Mutating a minibinder against an ABC transporter-type lipoprotein-releasing protein from Betaproteobacteria

Target sequence: MNKSMILNLIDLSKVYAGLDTPILNKINLCLFQGENIAITGVSGSGKSTLLHLMAGLDIPSKGSVEIDNKNLATLNQSQLAVMRNVLIGFVYQAHHLLPDFTALENILMPLIIKGGSYEQGRNQALKILKTLGLTKRAEHYPHQLSGGEKQRVAIGRALITEPKLILADEPTGNLDHKNAKLVFEMFLELADELKSSIVLVTHDLALARKMKKIYYLNEGTINSR

Starting binder sequence: MEDELILEFFEENPDKYKKLIKLMKKFFEMYEKIVINGNYTPEELKELRELFKELVELIDEAWDEFDDYVEEVRKRRKKR

Predicted structure:
Amino acid sequence: MNKSMILNLIDLSKVYAGLDTPILNKINLCLFQGENIAITGVSGSGKSTLLHLMAGLDIPSKGSVEIDNKNLATLNQSQLAVMRNVLIGFVYQAHHLLPDFTALENILMPLIIKGGSYEQGRNQALKILKTLGLTKRAEHYPHQLSGGEKQRVAIGRALITEPKLILADEPTGNLDHKNAKLVFEMFLELADELKSSIVLVTHDLALARKMKKIYYLNEGTINSR
Amino acid sequence: MEDELILEFFEENPDKYKKLIKLMKKFFEMYEKIVINGNYTPEELKELRELFKELVELIDEAWDEFDDYVEEVRKRRKKR
Repeated sequence: MNKSMILNLIDLSKVYAGLDTPILNKINLCLFQGENIAITGVSGSGKSTLLHLMAGLDIPSKGSVEIDNKNLATLNQSQLAVMRNVLIGFVYQAHHLLPDFTALENILMPLIIKGGSYEQGRNQALKILKTLGLTKRAEHYPHQLSGGEKQRVAIGRALITEPKLILADEPTGNLDHKNAKLVFEMFLELADELKSSIVLVTHDLALARKMKKIYYLNEGTINSR
Repeated sequence: MEDELILEFFEENPDKYKKLIKLMKKFFEMYEKIVINGNYTPEELKELRELFKELVELIDEAWDEFDDYVEEVRKRRKKR
């Protein structure tokens, strides 16, 4: 089976206006569908900036980002938003759940944007809630959920579209150690079932070691370990 | 990506689904802004809630018409 390239960073650099030192300098990275990587580094090393560039949420100063063999520079903002909704699942450290929507509705949001059947989307969301151990929480609002349950809903939201690429930024960083382990293992099991590729950004080496490849981001450059 | 027929369906009927496409775009922009930034006003959340309700109804209607479209495409391909 030929594996397609899902992510390609080509001499990727980022310099913010008014600064003379790039936060990212000539990053080269290639990821094939189904592969999982971790990017580690200290706080402020540019890890979140790198994820935002990968998702087309920010524009590189030099170089390029390719998702599914499409150079993001060729896409307008509407096309980038569609690409993010269809191809990318994003798991943030803060859950960012919408407080006036139930767990089920929060998970459904990306499917509504995608334009699929509401009934099929609802059934998909209920299935993912069952896998997340949240069947009885489907109609609960975020204030009725624990921190670990909120993060599981956010993971469901990120995975409901069956994305080819999952971008995770410290996905269990706000959870205690016991909940962090449980939630992260559940995340990995779901992503593996979907055959999604993962880019995990974390400073936690125990989580990074669960990925097949580990890169270290330091002073704007990336090195494999 | 998406089913080729679904994309073709919306592109062949732009005037018919102009409202749906416009609302989906507006909802999408608001949703992404709120979810990515984690910031919202009560007014934005209320508007997003109303858009969600309206979109669910319009998408269900469009989905029924999409099924009919698929059947029409299949009939045309058999005749050719």

None of these binders was made or assayed, so every structure and binding effect below is a computed prediction.

The first variant combined E32S and R49K, and it ranked lower than the starting sequence. E32, in the binder's second helix, had formed a salt bridge with target R84. R49, in the third helix, had bridged to target E105 and rested against F101. Serine gave up the negative charge, while lysine kept the positive one on a shorter side chain. The variant had no reliable docked position, and the two effects could not be separated.

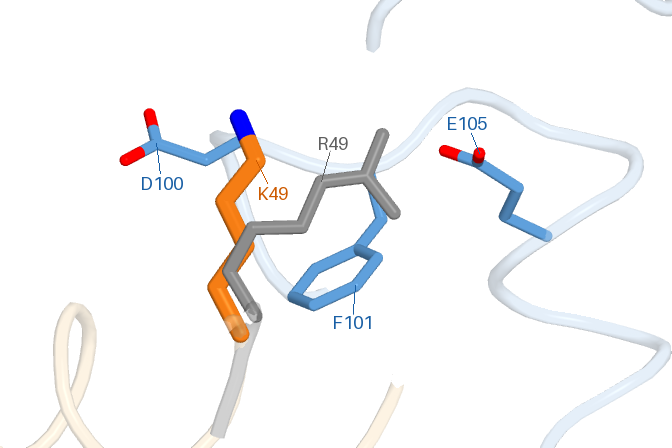
R49K near target D100, F101 and E105, with the old side chain in gray, the new one in orange and target residues in blue. Dashes in these pictures mark polar contacts in a single prediction; a bond that most other predictions lack is treated as absent in the text.

Pairing E32Y with F52M gave a predicted loss. F52, in the binder's third helix, had sat against target F101, E105, M109 and I112, a largely hydrophobic patch. Methionine replaced its rigid ring with a flexible chain, and tyrosine removed the charge facing target R84. Either could have mattered, and the binding geometry came out too uncertain to say which.

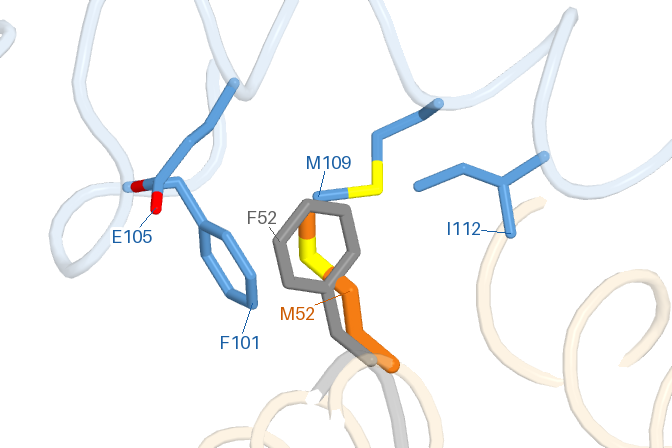
F52M beside target F101, E105, M109 and I112.

E32S alone also ranked lower, with no trustworthy placement on the target. Serine is short and neutral, so losing the salt bridge to target R84 was the likely cause. This mutation was enough to hurt by itself, which left the effect of R49K unresolved.

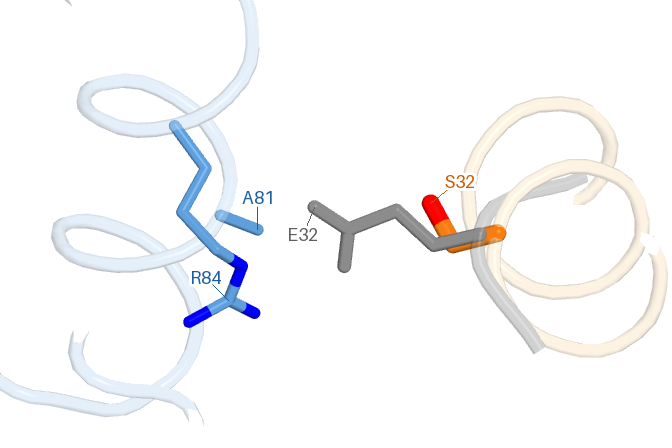
E32S near target A81 and R84.

With R49Y, predicted binding was weaker. A tyrosine ring could in principle lie against target F101, but it could not replace arginine's charge pairing with target E105. The complex was too uncertain for new contacts to be read.

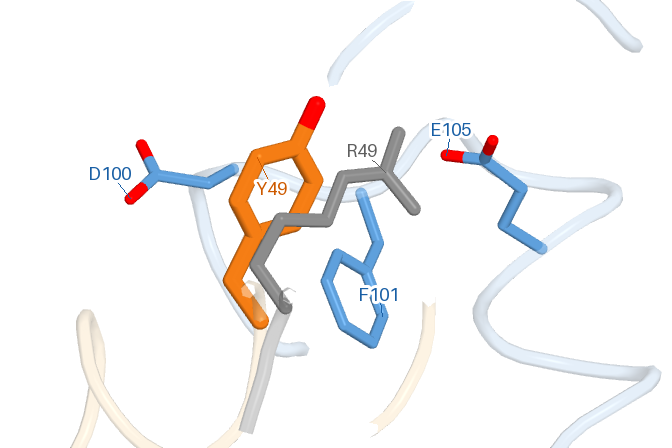
R49Y alongside target D100, F101 and E105.

R49V ranked below the parent sequence as well, again without a dependable binding mode. Valine offered neither charge nor reach. Together with the tyrosine result, this suggested that nonpolar surface was not enough at this position.

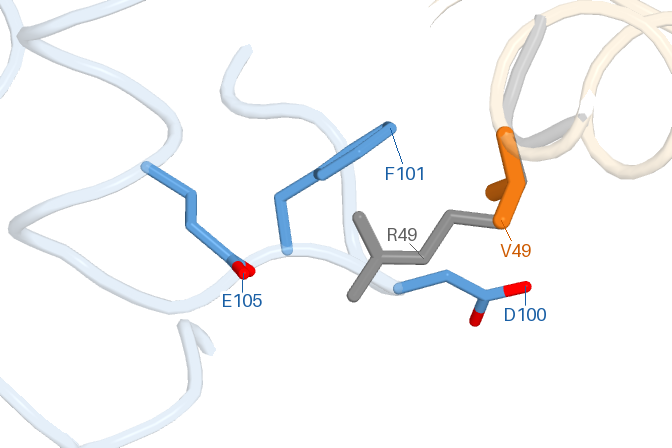
R49V with target D100, F101 and E105.

Y31V brought a predicted loss. From the binder's second helix, Y31 had covered target L98, M109, P110 and I113. The variant could not be placed with confidence, but a side chain as small as valine probably left that hydrophobic surface poorly filled.

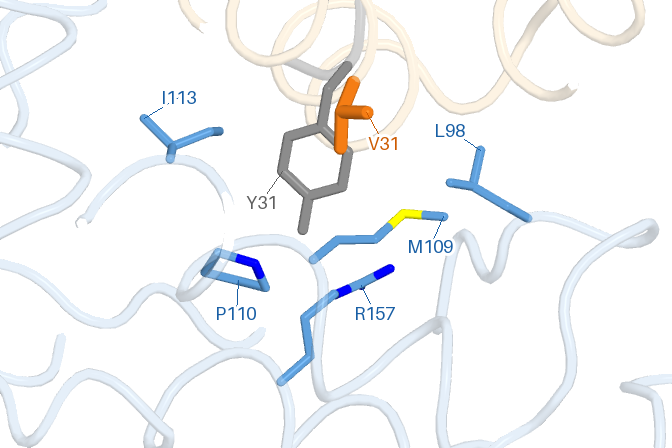
Y31V among target L98, M109, P110, I113 and R157.

G38N and D60K together ranked higher, and this variant became the parent sequence. In the loop between the binder's second and third helices, G38 had only grazed target H96, whereas asparagine lay against it. In the third helix, D60 had been at the fringe of target Y118 and E119, and lysine settled onto Y118. Its long aliphatic stem suits an aromatic ring, and removing an acid near E119 may have helped, though neither mutation was tried alone.

The surrounding interface shifted too. Binder F27 picked up target I112, and binder E32 picked up target A81. Binder V35 gained target L98 but lost its backbone hydrogen bond to H96, while binder Y31 and Y40 let go of target L98 and P99, respectively.

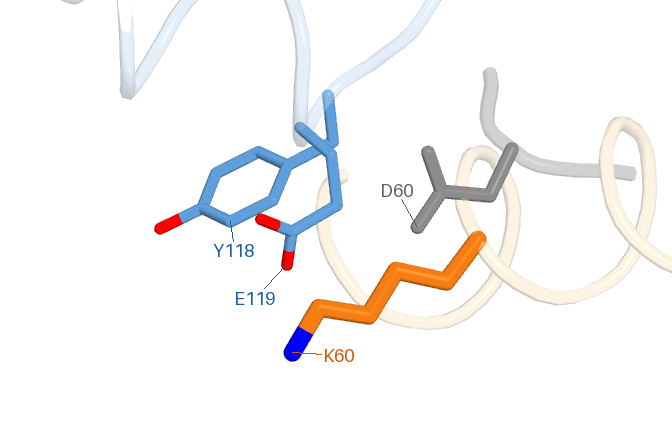
D60K next to target Y118 and E119.

E44D produced a large predicted loss. Neither the glutamate nor the aspartate at this third-helix position touched the target consistently. Yet binder I34 lost target L98, and binder L45 lost target L98 and D100, although binder R49 gained a salt bridge to D100. Aspartate is less favorable in helices than glutamate, so it may have disturbed the structure presenting those side chains, but the contacts did not establish a cause.

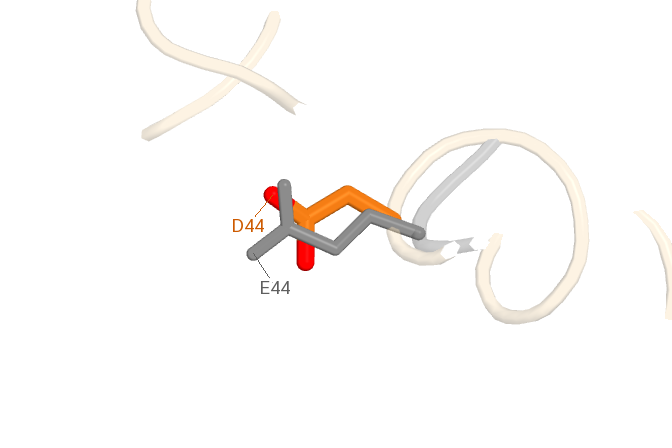
E44D, with no target residue close enough to be drawn.

Predicted binding weakened with W63Q. The tryptophan, in the binder's third helix, had lain over target loop residues G116 and S117 and hydrogen bonded to the G116 backbone. Glutamine kept only the contact with S117. A glycine leaves its backbone exposed, and the flat indole ring seemed well suited to covering it while donating a hydrogen bond.

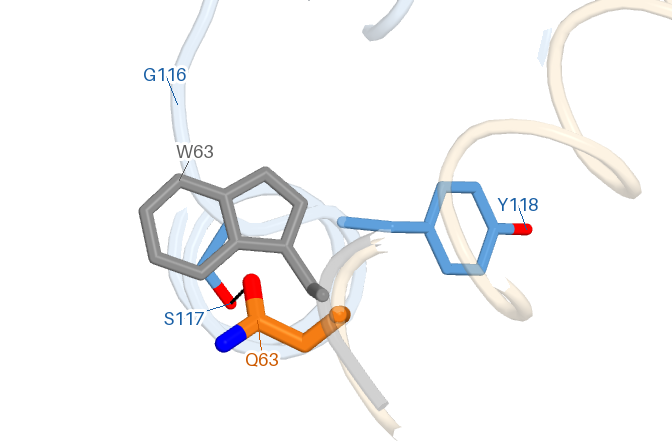
W63Q by target G116, S117 and Y118.

Y31W ranked far lower than the parent sequence. Tryptophan kept tyrosine's contacts with target M109, P110 and I113 and also reached R157, so touching more of the target was no advantage. The contacts did not explain the drop. Since valine had also lost ground, the site plausibly called for something close to tyrosine's size and shape.

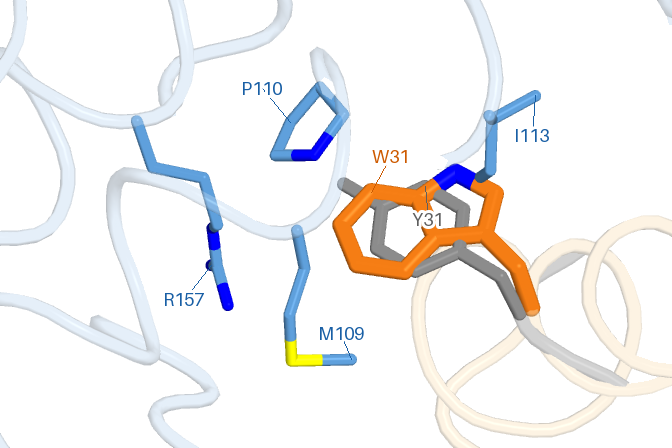
Y31W against target M109, P110, I113 and R157.

For E32K, predicted binding was much weaker. Glutamate had touched target A81 and paired with R84, and lysine put a positive charge where that arginine's partner had been. No convincing complex emerged. Every variant that removed this acid had ranked lower, which pointed to the salt bridge as an anchor.

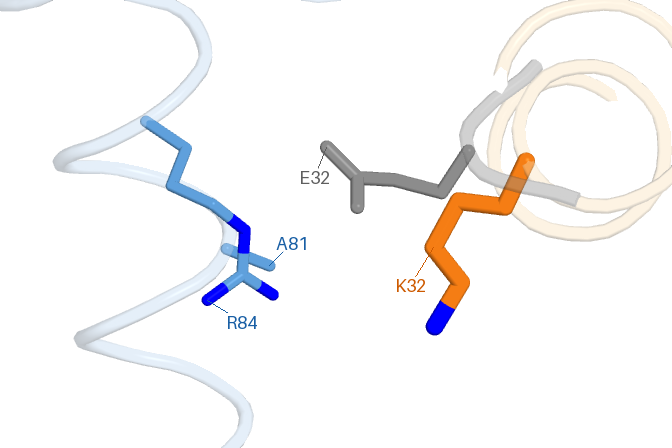
E32K near target A81 and R84.

R49F was a large predicted loss, and its docking was likewise unresolved. Like tyrosine and valine, phenylalanine could not form a salt bridge with target E105. An aromatic neighbor for target F101 apparently did not make up for the missing charge.

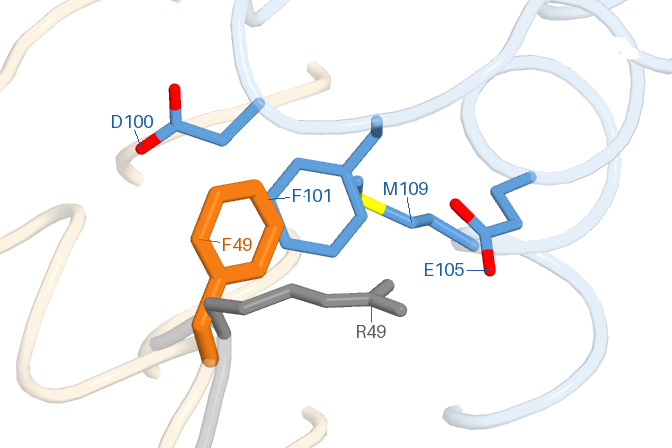
R49F, with the variant laid onto the earlier design's pose, beside target D100, F101, E105 and M109.

N37R gave a predicted gain and was carried forward. The asparagine, at the end of the binder's second helix, had made no lasting contact. Arginine reached target loop residue L57, and binder Y40 came to rest on target L98. The new positive charge lay near target R84, which would normally be unfavorable, so the added packing presumably outweighed any repulsion.

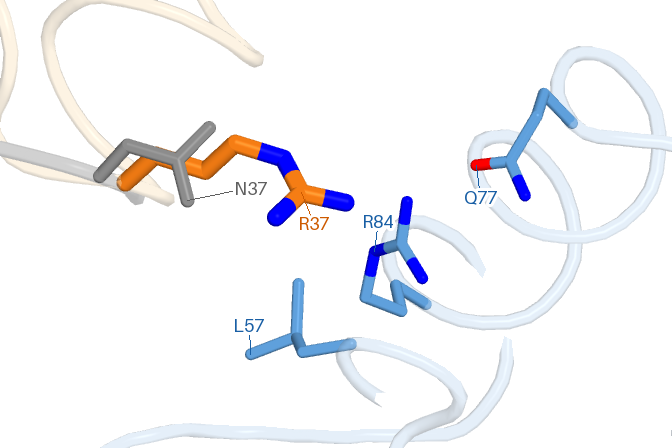
N37R near target L57, Q77 and R84.

F28Q ranked higher and became the next parent sequence. Phenylalanine, in the binder's second helix, had contacted target A81, V82, N85 and I113. Glutamine kept A81 and I113 and donated a hydrogen bond to the A81 backbone. Elsewhere, binder V35 regained its backbone hydrogen bond to target H96, binder I36 reached target F90, and binder R49 hydrogen bonded to the backbone of target D100. Binder M24 lost target I113, and binder V35 lost target R157. The slimmer, polar side chain may have suited this partly polar site and let the binder seat more favorably.

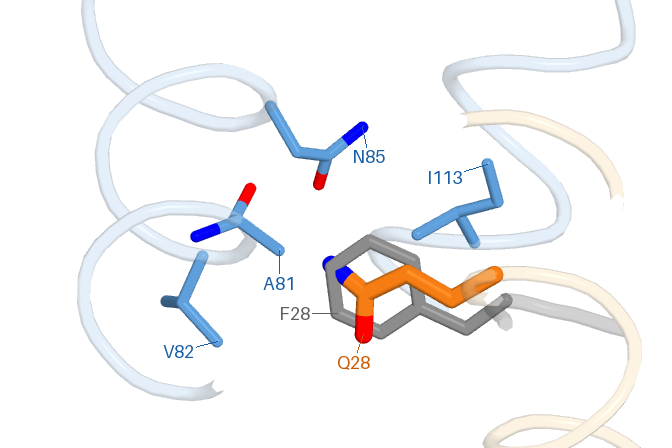
F28Q with target A81, V82, N85 and I113.

M24I left the ranking essentially unchanged and was not kept. Methionine, in the binder's second helix, had only brushed target I112, I113 and G115. Isoleucine made firmer contact with I113, but one more hydrophobic contact at the rim seemed to count for little.

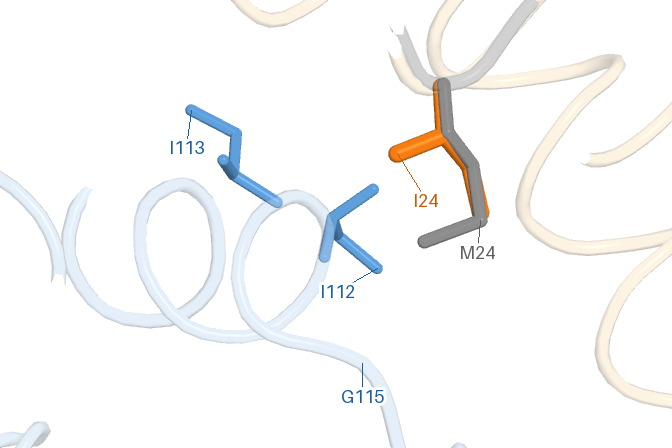
M24I near target I112, I113 and G115.

Combining Y31W with N38S made predicted binding weaker. Tryptophan again added target R157 to the contacts tyrosine had made, and serine still touched target H96. However, the hydrogen bonds from binder V35 to target H96 and from binder R49 to target D100 both disappeared. Tryptophan was the likelier culprit given its earlier result, but the parent sequence had changed since then and N38S was never tried alone.

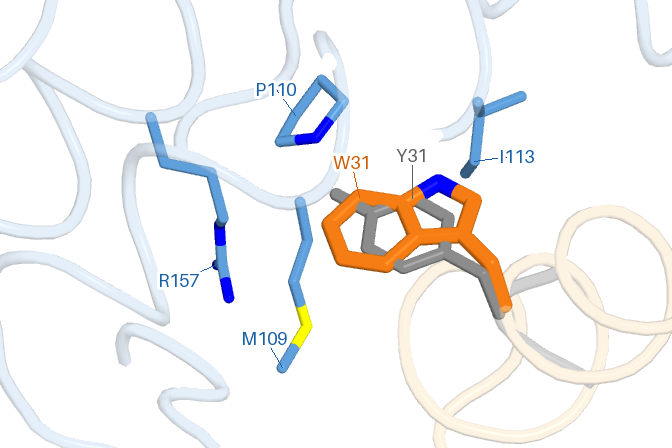
Y31W beside target M109, P110, I113 and R157.

The best design overall carried F28Q, N37R, G38N and D60K. It ranked far higher than the starting sequence, and its interface was predicted with confidence.

Final binder sequence: MEDELILEFFEENPDKYKKLIKLMKKFQEMYEKIVIRNNYTPEELKELRELFKELVELIKEAWDEFDDYVEEVRKRRKKR

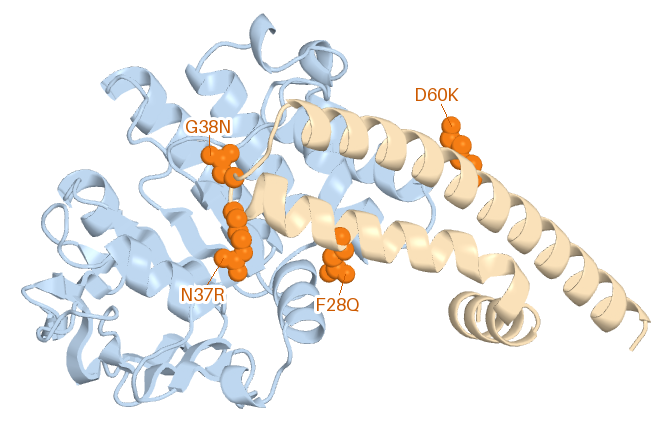
The whole final complex, with the target in pale blue, the binder in pale orange and side chains that differ from the start as orange spheres.

Taken together, the predictions favored a hydrophobic center held by complementary charges. Binder F27, Y31 and F52 covered the target helix bearing M109, I112 and I113, while binder I34, V35, L45 and L48 lined the target loop from L98 to F101. Of these, position 31 was probed most directly, and tyrosine beat both a smaller and a larger side chain. The preferred charges were glutamate at 32, facing target R84, and arginine at 49, facing target E105.

Around that center, the predictions favored side chains that reached the target's backbone: glutamine at 28 for A81, arginine at 37 for L57 and tryptophan at 63 for G116. Asparagine at 38 against target H96 and lysine at 60 against target Y118 were supported only as a pair. They argued against removing or reversing the charge at 32, putting uncharged residues at 49, resizing Y31, trading away the ring at 63, and shortening E44 to aspartate, even though that residue made no steady contact with the target.